The target is the UPF0102 protein BN1012_Phect1606 from Pseudomonadota, possibly a single domain of it: MSNKRQAAETRGRRAESLAAWLLRFKGYRIIAARLRTPLGEIDLVAKRGKLIVIVEVKARANVNEAMAAVSVRQQQRLAAAAGWLPSWKPELAECDIRFDVIAMAPGRWPQHIQNAWISN

The starting binder is a nanobody: EVQLVESGGGVVQPGRSLRLSCAASGFLISDDIMHWVRQAPGKGLEWIGNIPDPDNINYNPSLKSLVTISRDDSTNTLYLQMNSLRAEDTAIYYCARLYLNRDGYYRLYWGKGTLVTVSS

This is the structural model for those sequences.
């Protein structure tokens, strides 16, 4: 139990580091990692011009599990975080906001899914 | 034309309760995620909470015991009930609309705010 949990946490941290570098390569500036908000933690917040991207990094044994990990409840939590962002940095009040997923699995290239979900 | 008009502010004694309203026009509040945010004099923005749907209301944990968010879809109006008001609750209170624009990005649209002053 603890060794499996520990390995999953290490895999998650490595995935977040790789995701941050992928975003930087694409021209994003990482403005926060593991950002604590009133409704939980955001994996990465990236910025390019007037676009803010709230990124969830999913590292699972396979890509399908990683993609399935984005629930409706998590989408609602991230929407709450979007409304909170100006409280953290006032300049974000007028930015466009996008929700992305970066899915990672061992032995596969990272998959960056932009606009991973569209609000109902 | 989209408008958000907050009302119900004013001077109120410590310990009293106050209900703020946010009348929306030009869109249906049921289609978007509505937020409450406040700004005390000389301070930054403080996110209060949101209401993605009537059964799923999220609050800033530091304010959760003091506030209740609700909405009335038939009048297209968002509400903030505040109880046991203290001087530190003196602020401009804003409603904000998180919506998905035509380009597939989320944006915040801000009301003009209503001032609440808690004073003896």
């Amino acid at each position: 139990m603890s060794n499996k949990r520990q390995a999953a946490e290490t895999r998650g941290r490595r995935a977040e580091s790789l995701a941050a570098w992928l975003l930087r390569f694409k021209g994003y500036r990482i403005i926060a990692a593991r950002l604590r908000t009133p409704l939980g933690e955001i994996d990465l917040v990236a910025k390019r011009g007037k676009l803010i991207v709230i990124v969830e990094v999913k590292a699972r044994a396979n890509v399908n599990e990683a993609m399935a990990a984005v629930s409706v409840r998590q989408q609602q939590r991230l929407a709450a975080a979007a409304g909170w962002l100006p409280s953290w940095k006032p300049e974000l009040a007028e930015c466009d906001i996008r929700f992305d997923v970066i899915a990672m699995a061992p032995g596969r290239w990272p998959q960056h899914i932009q606009n991973a979900w569209i609000s109902n | 034309e989209v408008q958000l008009v907050e009302s119900g502010g004013g001077v109120v004694q410590p310990g009293r309760s106050l209900r703020l309203s946010c009348a929306a026009s030009g869109f249906l509040i049921s289609d978007d995620i509505m937020h409450w945010v406040r700004q005390a004099p000389g301070k930054g923005l403080e996110w209060i909470g949101n209401i993605p749907d009537p059964d799923n209301i999220n609050y800033n944990p530091s304010l959760k015991s003091l506030v209740t968010i609700s909405r009335d879809d038939s009048t297209n109006t968002l509400y903030l009930q505040m109880n046991s008001l203290r001087a530190e609750d003196t602020a401009i209170y804003y409603c904000a609309r998180l919506y998905l624009n035509r380009d597939g990005y989320y944006r915040l649209y801000w009301g003009k705010g209503t001032l609440v002053t808690v004073s003896s």

The site spans a helical stretch of the target from Gln76 to Ser87, a strand from Asp96 to Phe99, and nearby loops. The nanobody's binding loops CDR1 and CDR2 lie against the helical stretch, as do its framework residues Leu45, Trp47 and Trp110, while CDR3 reaches both this stretch and the strand. Residues are numbered sequentially along each chain, without an antibody numbering scheme, and all replacements are in the binder. The structures and the effects on binding are computed rather than measured, and may be mistaken.

## Variant 1: positions 52 and 98

Replacing Pro52 with Phe and Leu98 with Phe raises predicted affinity. Phe52 rests against target Gln76, which proline only grazes. Phe98 keeps leucine's contacts with target Ala79 and Ala82 and also reaches target Ile97 and Phe99, bridging helix and strand. Either ring may help by covering more surface, and both enter the running best.

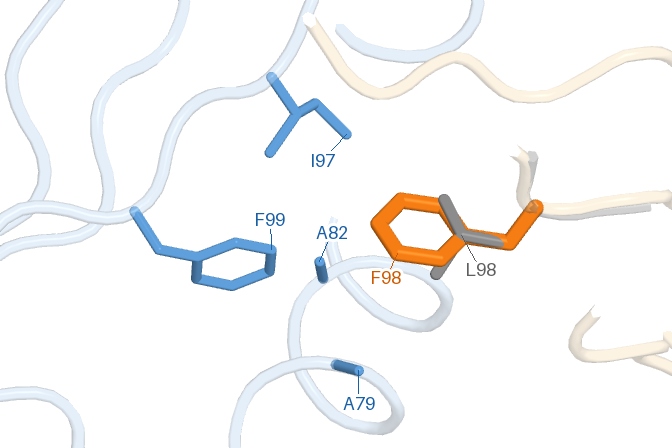
Leu98 (gray) to Phe (orange), with target Ala79, Ala82, Ile97 and Phe99 in blue. Only one of the repeated predictions is pictured each time, with dashes for its possible hydrogen bonds; some don't hold up in repeat predictions, and the text doesn't count them.

## Variant 2: positions 28 and 105

With Leu28 to Thr and Tyr105 to Gly, predicted affinity falls sharply, and neither is kept. Position 28 has no lasting contact in either form. Tyr105 lies across target Leu51, Asp96 and Arg98, whereas glycine merely brushes target Ile97, so the missing side chain is the likelier cause.

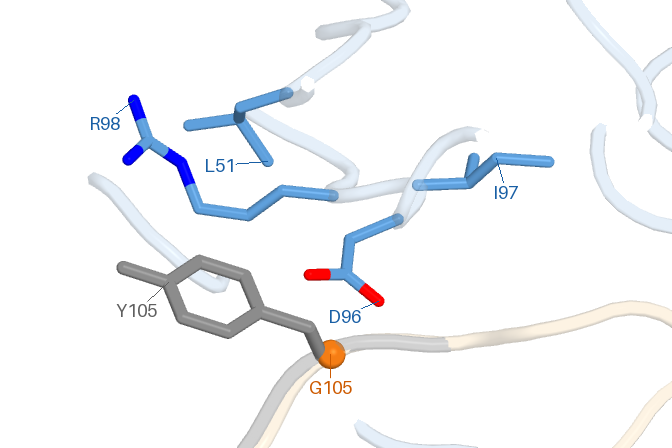
Tyr105 to Gly, beside target Leu51, Asp96, Ile97 and Arg98.

## Variant 3: positions 52 and 56

The combination of Phe52 back to Pro and Asn56 to Asp underperforms the running best in silico. Proline gives up the contact with target Gln76, and aspartate loses asparagine's hydrogen bonds to target Arg73 and Gln76. Either loss could matter, and both replacements are dropped.

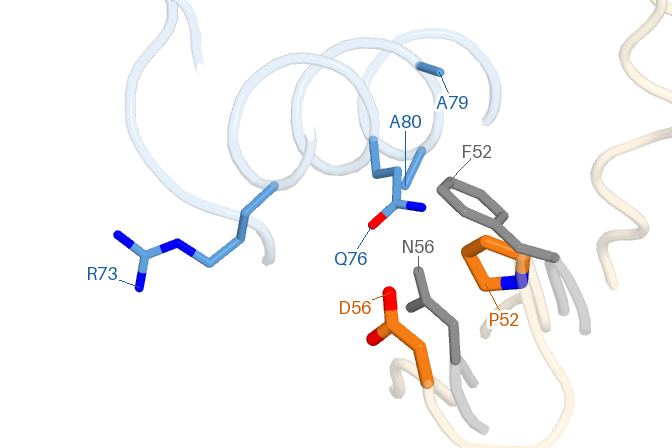
Phe52 to Pro and Asn56 to Asp, with target Arg73, Gln76, Ala79 and Ala80.

## Variant 4: positions 107 and 108

A variant carrying Arg107 to Leu and Leu108 to Asp is predicted to bind far more weakly and is discarded. Arg107 forms a salt bridge with target Asp96 and a hydrogen bond to the backbone of target Glu94, while Leu108 covers target Gly83 and Pro86. The binder now sits differently, and neither new residue holds a contact. Plausibly, leucine cannot satisfy the charged patch, and aspartate is costly to bury against the nonpolar one.

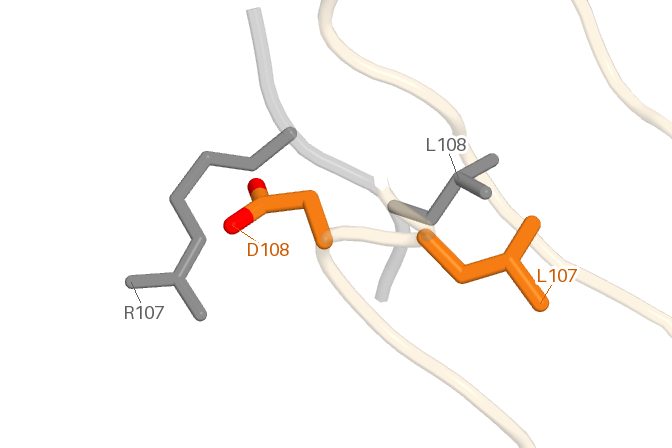
Arg107 to Leu and Leu108 to Asp, with the old binder superimposed on the new pose.

## Variant 5: positions 105 and 108

Tyr105 to Met with Leu108 to Ile reduces predicted binding, so the running best stands. Methionine still meets target Asp96 and Arg98 but misses Leu51, and isoleucine trades target Gly83 for Ile97. Elsewhere, binder Asn50 and Pro61 lose their contacts, and binder Asp103 approaches target Asp96, where the like charges may repel.

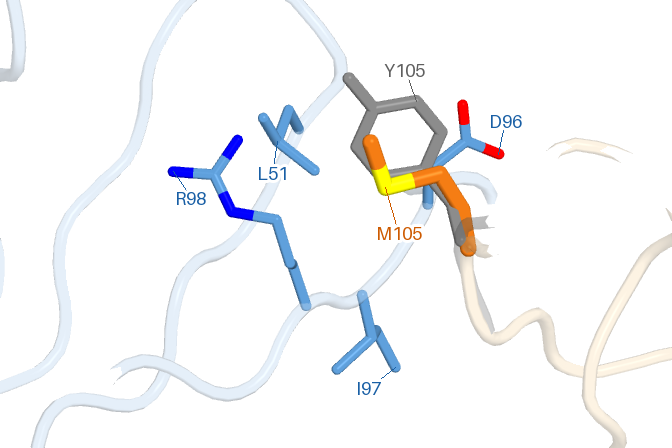
Tyr105 to Met, with target Leu51, Asp96, Ile97 and Arg98.

## Variant 6: positions 56 and 107

After Asn56 to Asp and Arg107 to Trp, predicted affinity falls steeply, and the pair is rejected. The complex cannot be modelled reliably, so the new contacts are unknown. On chemical grounds, tryptophan cannot replace arginine's salt bridge to target Asp96.

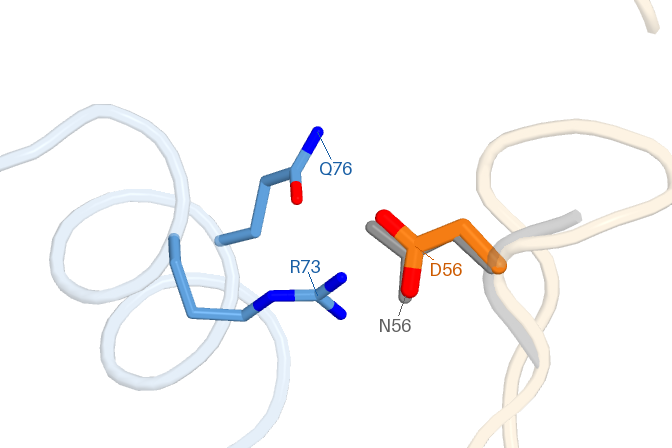
Asn56 to Asp near target Arg73 and Gln76, with the variant placed on the earlier pose.

## Variant 7: positions 101 and 107

Asn101 to Glu and Arg107 to Leu leave predicted binding greatly reduced, and neither is retained. Asn101 only skims target Asp96, so the loss of arginine's salt bridge and hydrogen bond probably matters more. Binder Phe52 also leaves target Gln76, and binder Tyr105 leaves target Asp96.

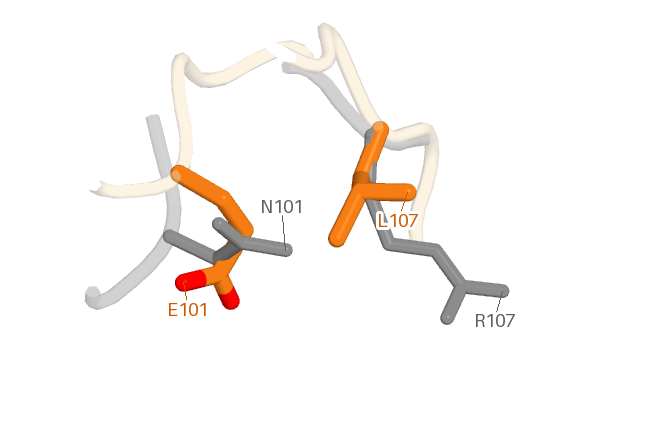
Asn101 to Glu and Arg107 to Leu, with the old binder overlaid on the new pose.

## Variant 8: positions 106 and 108

Pairing Tyr106 to Trp with Leu108 to Tyr makes predicted affinity fall far below that of the running best. Trp106 preserves the backbone hydrogen bond to target Ile97 and the packing against target Ile97 and Phe99. Tyr108 gains contacts, including a hydrogen bond to the backbone of target Ala82, but leaves target Gly83, and binder His35 loses target Ala80. Crowding is possible, although the contacts do not explain so large a fall.

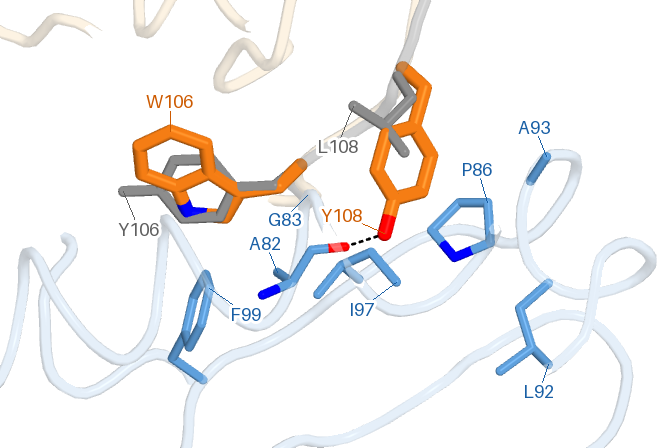
Tyr106 to Trp and Leu108 to Tyr, among target Ala82, Gly83, Pro86, Ala93, Ile97 and Phe99.

## Variant 9: positions 33 and 107

With Ile33 to Ala and Arg107 to Tyr, the design underperforms by a wide margin in silico and is set aside. No dependable arrangement of the complex emerges. Since Ile33 makes only glancing contact with target Ala79, the missing positive charge at 107 is the stronger suspect.

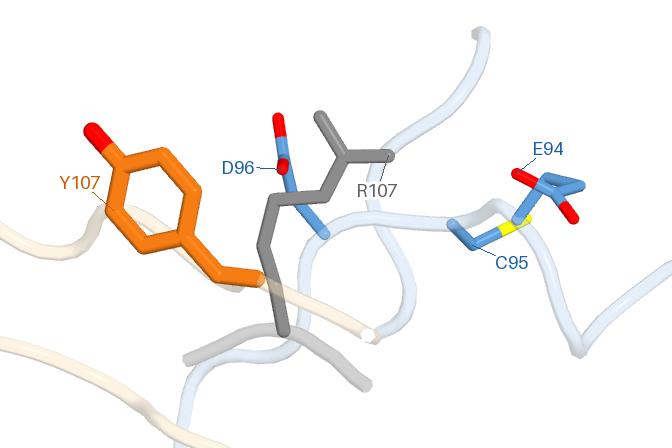
Arg107 to Tyr by target Glu94, Cys95 and Asp96, with the variant placed on the earlier pose.

## Variant 10: positions 35 and 98

His35 to Gln and Phe98 to Tyr reduce predicted binding and are not kept. Gln35 gains a hydrogen bond to the backbone of target Gly83 but loses Ala80, and Tyr98 exchanges target Phe99 for Gly83. Binder Leu45, Tyr106 and Leu108 also lose contacts, suggesting that the new side chains unsettle the wider fit.

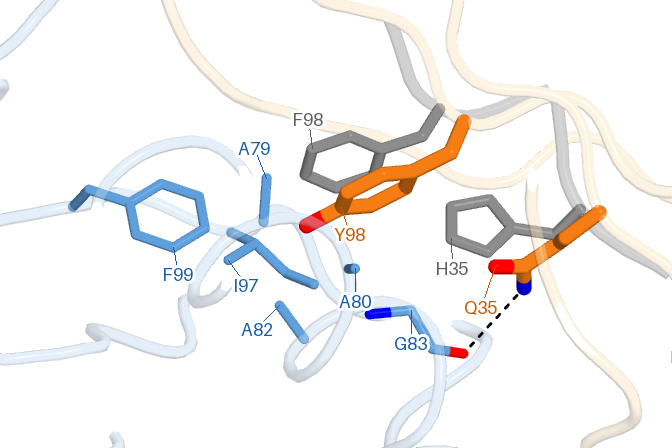
His35 to Gln and Phe98 to Tyr, with target Ala79, Ala80, Ala82, Gly83, Ile97 and Phe99.

## Variant 11: positions 33 and 55

A variant carrying Ile33 to Leu and Asp55 to Gly is predicted to bind more tightly and becomes the running best. Leucine, which branches farther from the backbone than isoleucine, settles onto target Ala79 and Ala80, although binder Asn50 loses target Ala80 and binder Phe98 loses target Ile97. Position 55 makes no lasting contact, but glycine could contribute by easing the loop's geometry.

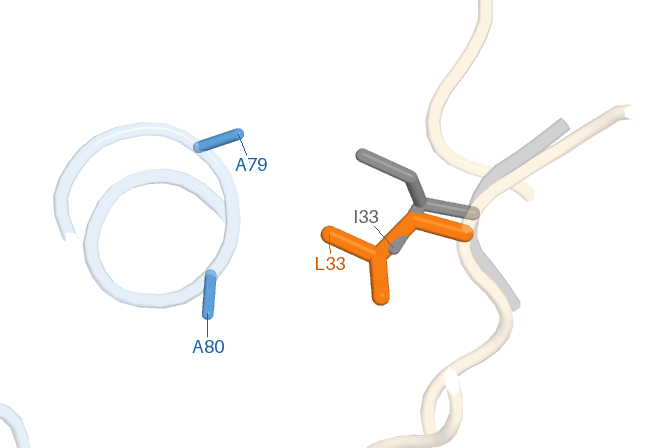
Ile33 to Leu, beside target Ala79 and Ala80.

## Variant 12: positions 106 and 107

Tyr106 to Leu with Arg107 to Gly greatly reduces predicted binding, leaving the running best in place. The binder's placement becomes uncertain. The original residues grip the target strand together, Tyr106 at target Ile97 and Phe99 and Arg107 at target Asp96, so replacing both may release CDR3.

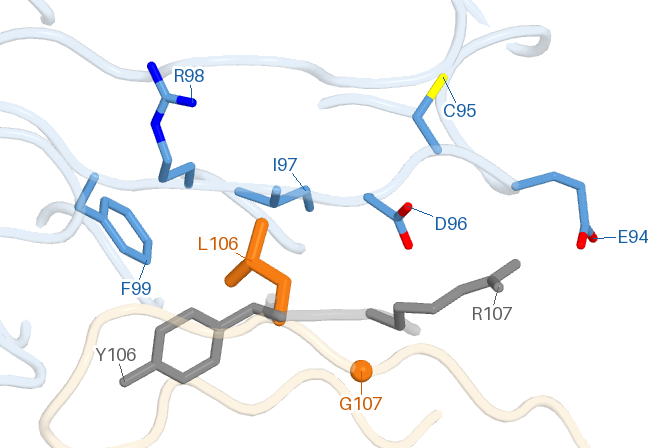
Tyr106 to Leu and Arg107 to Gly along target Glu94 to Phe99, with the variant set on the earlier pose.

## Variant 13: positions 56 and 98

Under Asn56 to Ser and Phe98 back to Leu, predicted affinity falls markedly, and both are dropped. The shorter serine loses the hydrogen bond to target Gln76. Leucine retains target Ala79 and Ala82 but falls short of target Phe99, so reach may matter at either position.

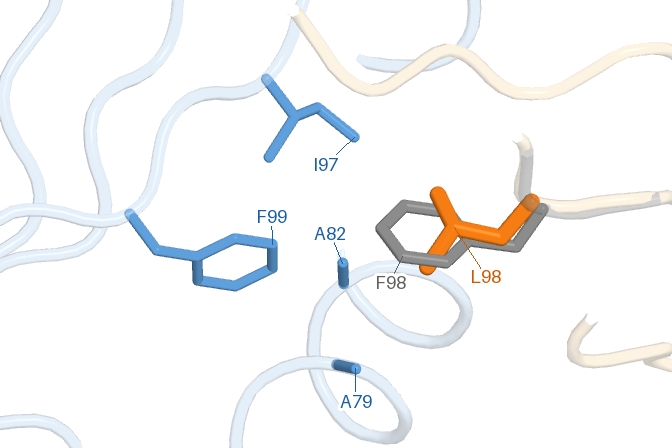
Phe98 to Leu, with target Ala79, Ala82, Ile97 and Phe99.

## Variant 14: positions 52 and 107

The pair Phe52 to Leu and Arg107 to Lys underperforms in silico and is not carried forward. Leucine keeps target Gln76 but loses Ala80. Lysine preserves the salt bridge to target Asp96 without arginine's packing or its hydrogen bond to target Glu94, and binder Asp103 moves near the like-charged target Asp96. The retained charge may explain why this setback is milder than the earlier ones involving position 107.

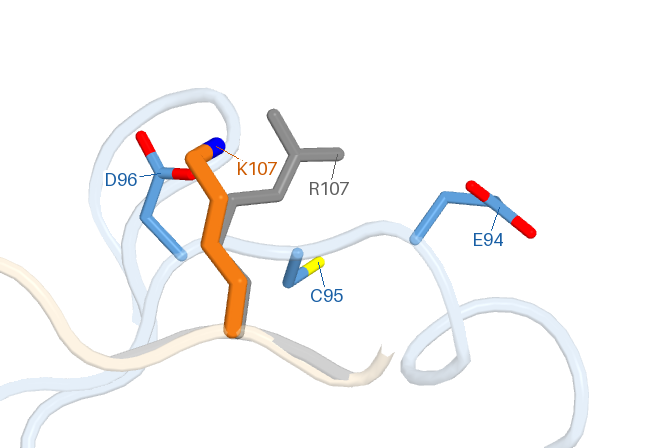
Arg107 to Lys, beside target Glu94, Cys95 and Asp96.

## Variant 15: positions 33 and 56

With Leu33 to Val and Asn56 to Tyr, the nanobody is predicted to bind much more weakly, and the running best stays. Valine appears too short to reach target Ala79 and Ala80, while tyrosine leans on target Gln76 without hydrogen bonding to it. Binder Asn50 regains target Ala80, which evidently does not compensate.

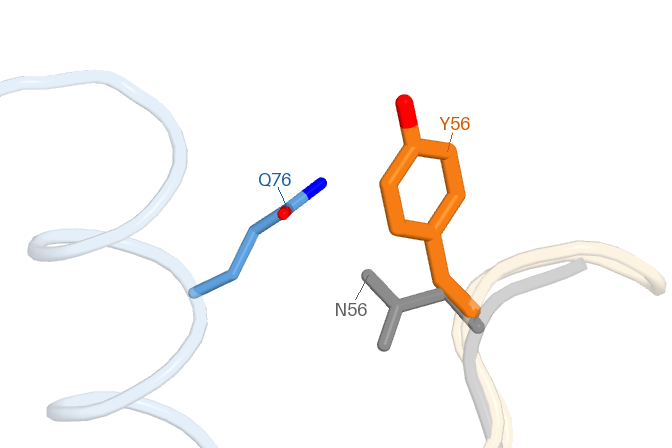
Asn56 to Tyr, next to target Gln76.

## Variant 16: positions 58 and 105

After Asn58 to Asp and Tyr105 to Leu, predicted binding is improved, and both join the running best. Asp58 touches target Leu39 as asparagine does, and Leu105 covers target Leu51, Asp96 and Arg98 as tyrosine does. An aromatic ring thus seems unnecessary at 105, but the unchanged partners do not explain the gain.

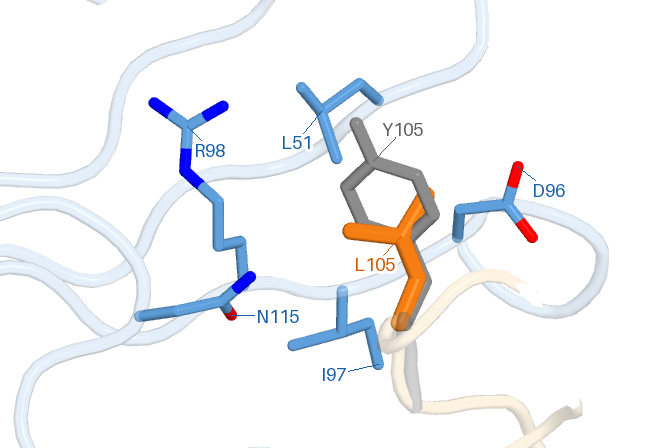
Tyr105 to Leu, with target Leu51, Asp96, Ile97, Arg98 and Asn115.

## Variant 17: positions 98 and 105

Phe98 to Trp and Leu105 to Glu bring a large fall in predicted affinity and are rejected. No trustworthy model of the complex results. Tryptophan may be too bulky for the space between helix and strand, and glutamate would put a negative charge beside target Leu51 and Asp96.

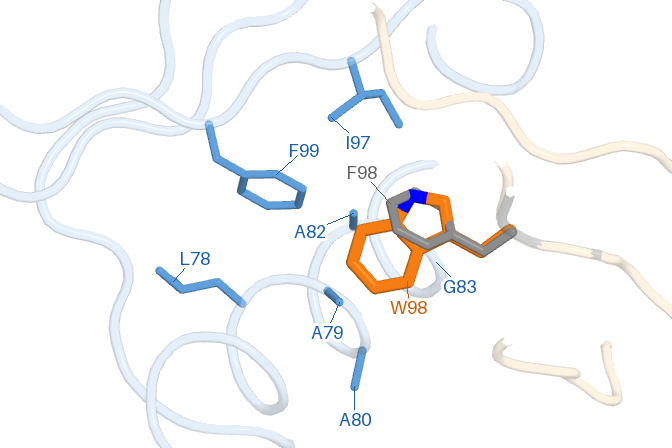
Phe98 to Trp near target Ala79, Ala82, Ile97 and Phe99, with the variant set on the earlier pose.

## Variant 18: positions 58 and 105

Asp58 back to Asn with Leu105 to Gly strongly reduces predicted binding, and neither is kept. Position 58 still meets target Leu39, but glycine abandons target Leu51, Asp96 and Arg98. Backbone hydrogen bonds from binder Leu45 to target Ser87 and from binder Gly104 to target Asn115 also disappear. As in variant 2, glycine is the probable cause.

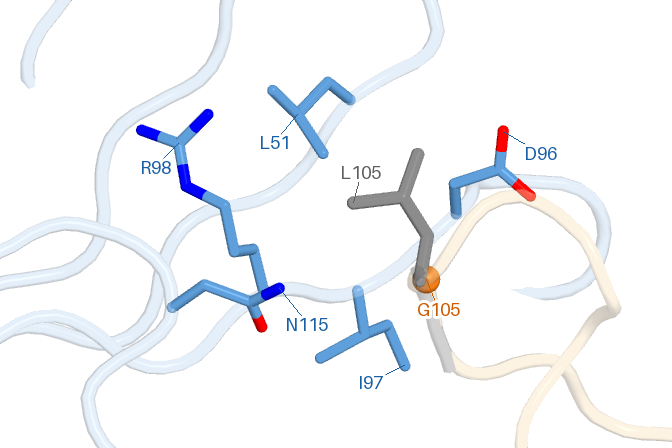
Leu105 to Gly, with target Leu51, Asp96, Ile97, Arg98 and Asn115.

## Variant 19: positions 106 and 108

Tyr106 to Leu with Leu108 to Val underperforms heavily in silico and is discarded. The binder cannot be placed with confidence. The smaller side chains may fail to cover target Ile97, Phe99 and Ile118 from position 106, and target Gly83 and Pro86 from position 108.

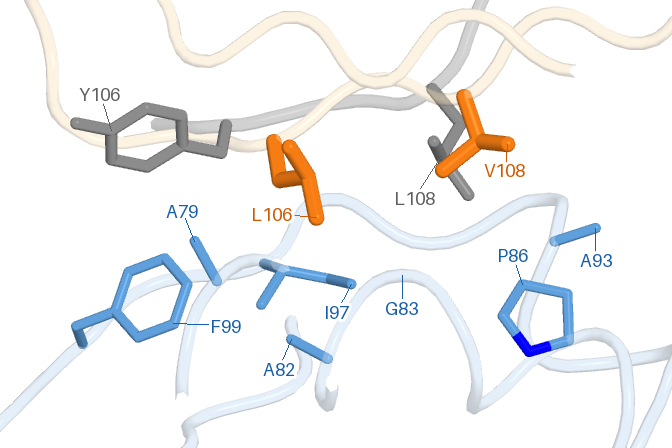
Tyr106 to Leu and Leu108 to Val near target Gly83, Pro86, Ile97 and Phe99, with the variant placed on the earlier pose.

## What the target wants from a binder

The best design overall is variant 16: EVQLVESGGGVVQPGRSLRLSCAASGFLISDDLMHWVRQAPGKGLEWIGNIFDPGNIDYNPSLKSLVTISRDDSTNTLYLQMNSLRAEDTAIYYCARFYLNRDGLYRLYWGKGTLVTVSS

It carries Ile33 to Leu, Pro52 to Phe, Asp55 to Gly, Asn58 to Asp, Leu98 to Phe and Tyr105 to Leu. Its interface is modelled with confidence, and it is predicted to bind far more tightly than the starting nanobody.

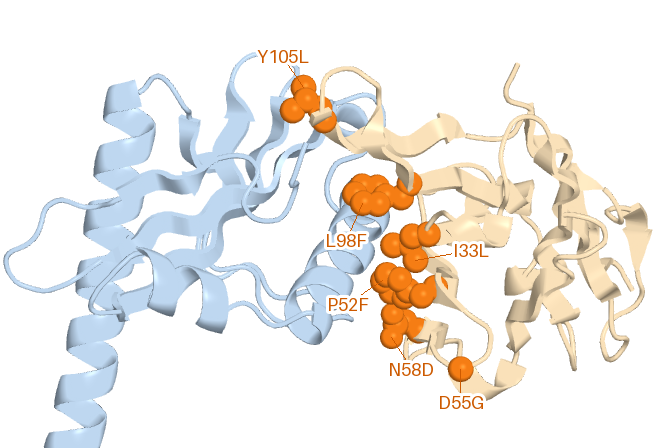
The final complex, with the target pale blue, the binder pale orange and side chains that differ from the start as orange spheres.

Because the replacements come in pairs, preferences at single positions are inferences. Along the target strand, the predictions favor a CDR3 with leucine or tyrosine at 105 to reach target Leu51, Tyr106 pairing its backbone with target Ile97, and Arg107 engaging target Asp96 and Glu94. Against the helical stretch, they favor nonpolar side chains of closely matched size: Leu33, Phe52, Leu108 and Phe98, which also reaches the strand. Binder His35 covers target Ala80 and Gly83, and binder Asn56 offers an amide to target Gln76. The binder's Leu45, Trp47 and Trp110 complete the interface, although no variant tests them.

The predictions weigh most consistently against removing the positive charge at 107, and also against glycine or a negative charge at 105. Variants that shrink, enlarge or reshape the favored residues at 98, 106 and 108 all fare worse, even where new hydrogen bonds form, so the fit of a side chain appears to matter more than its bulk.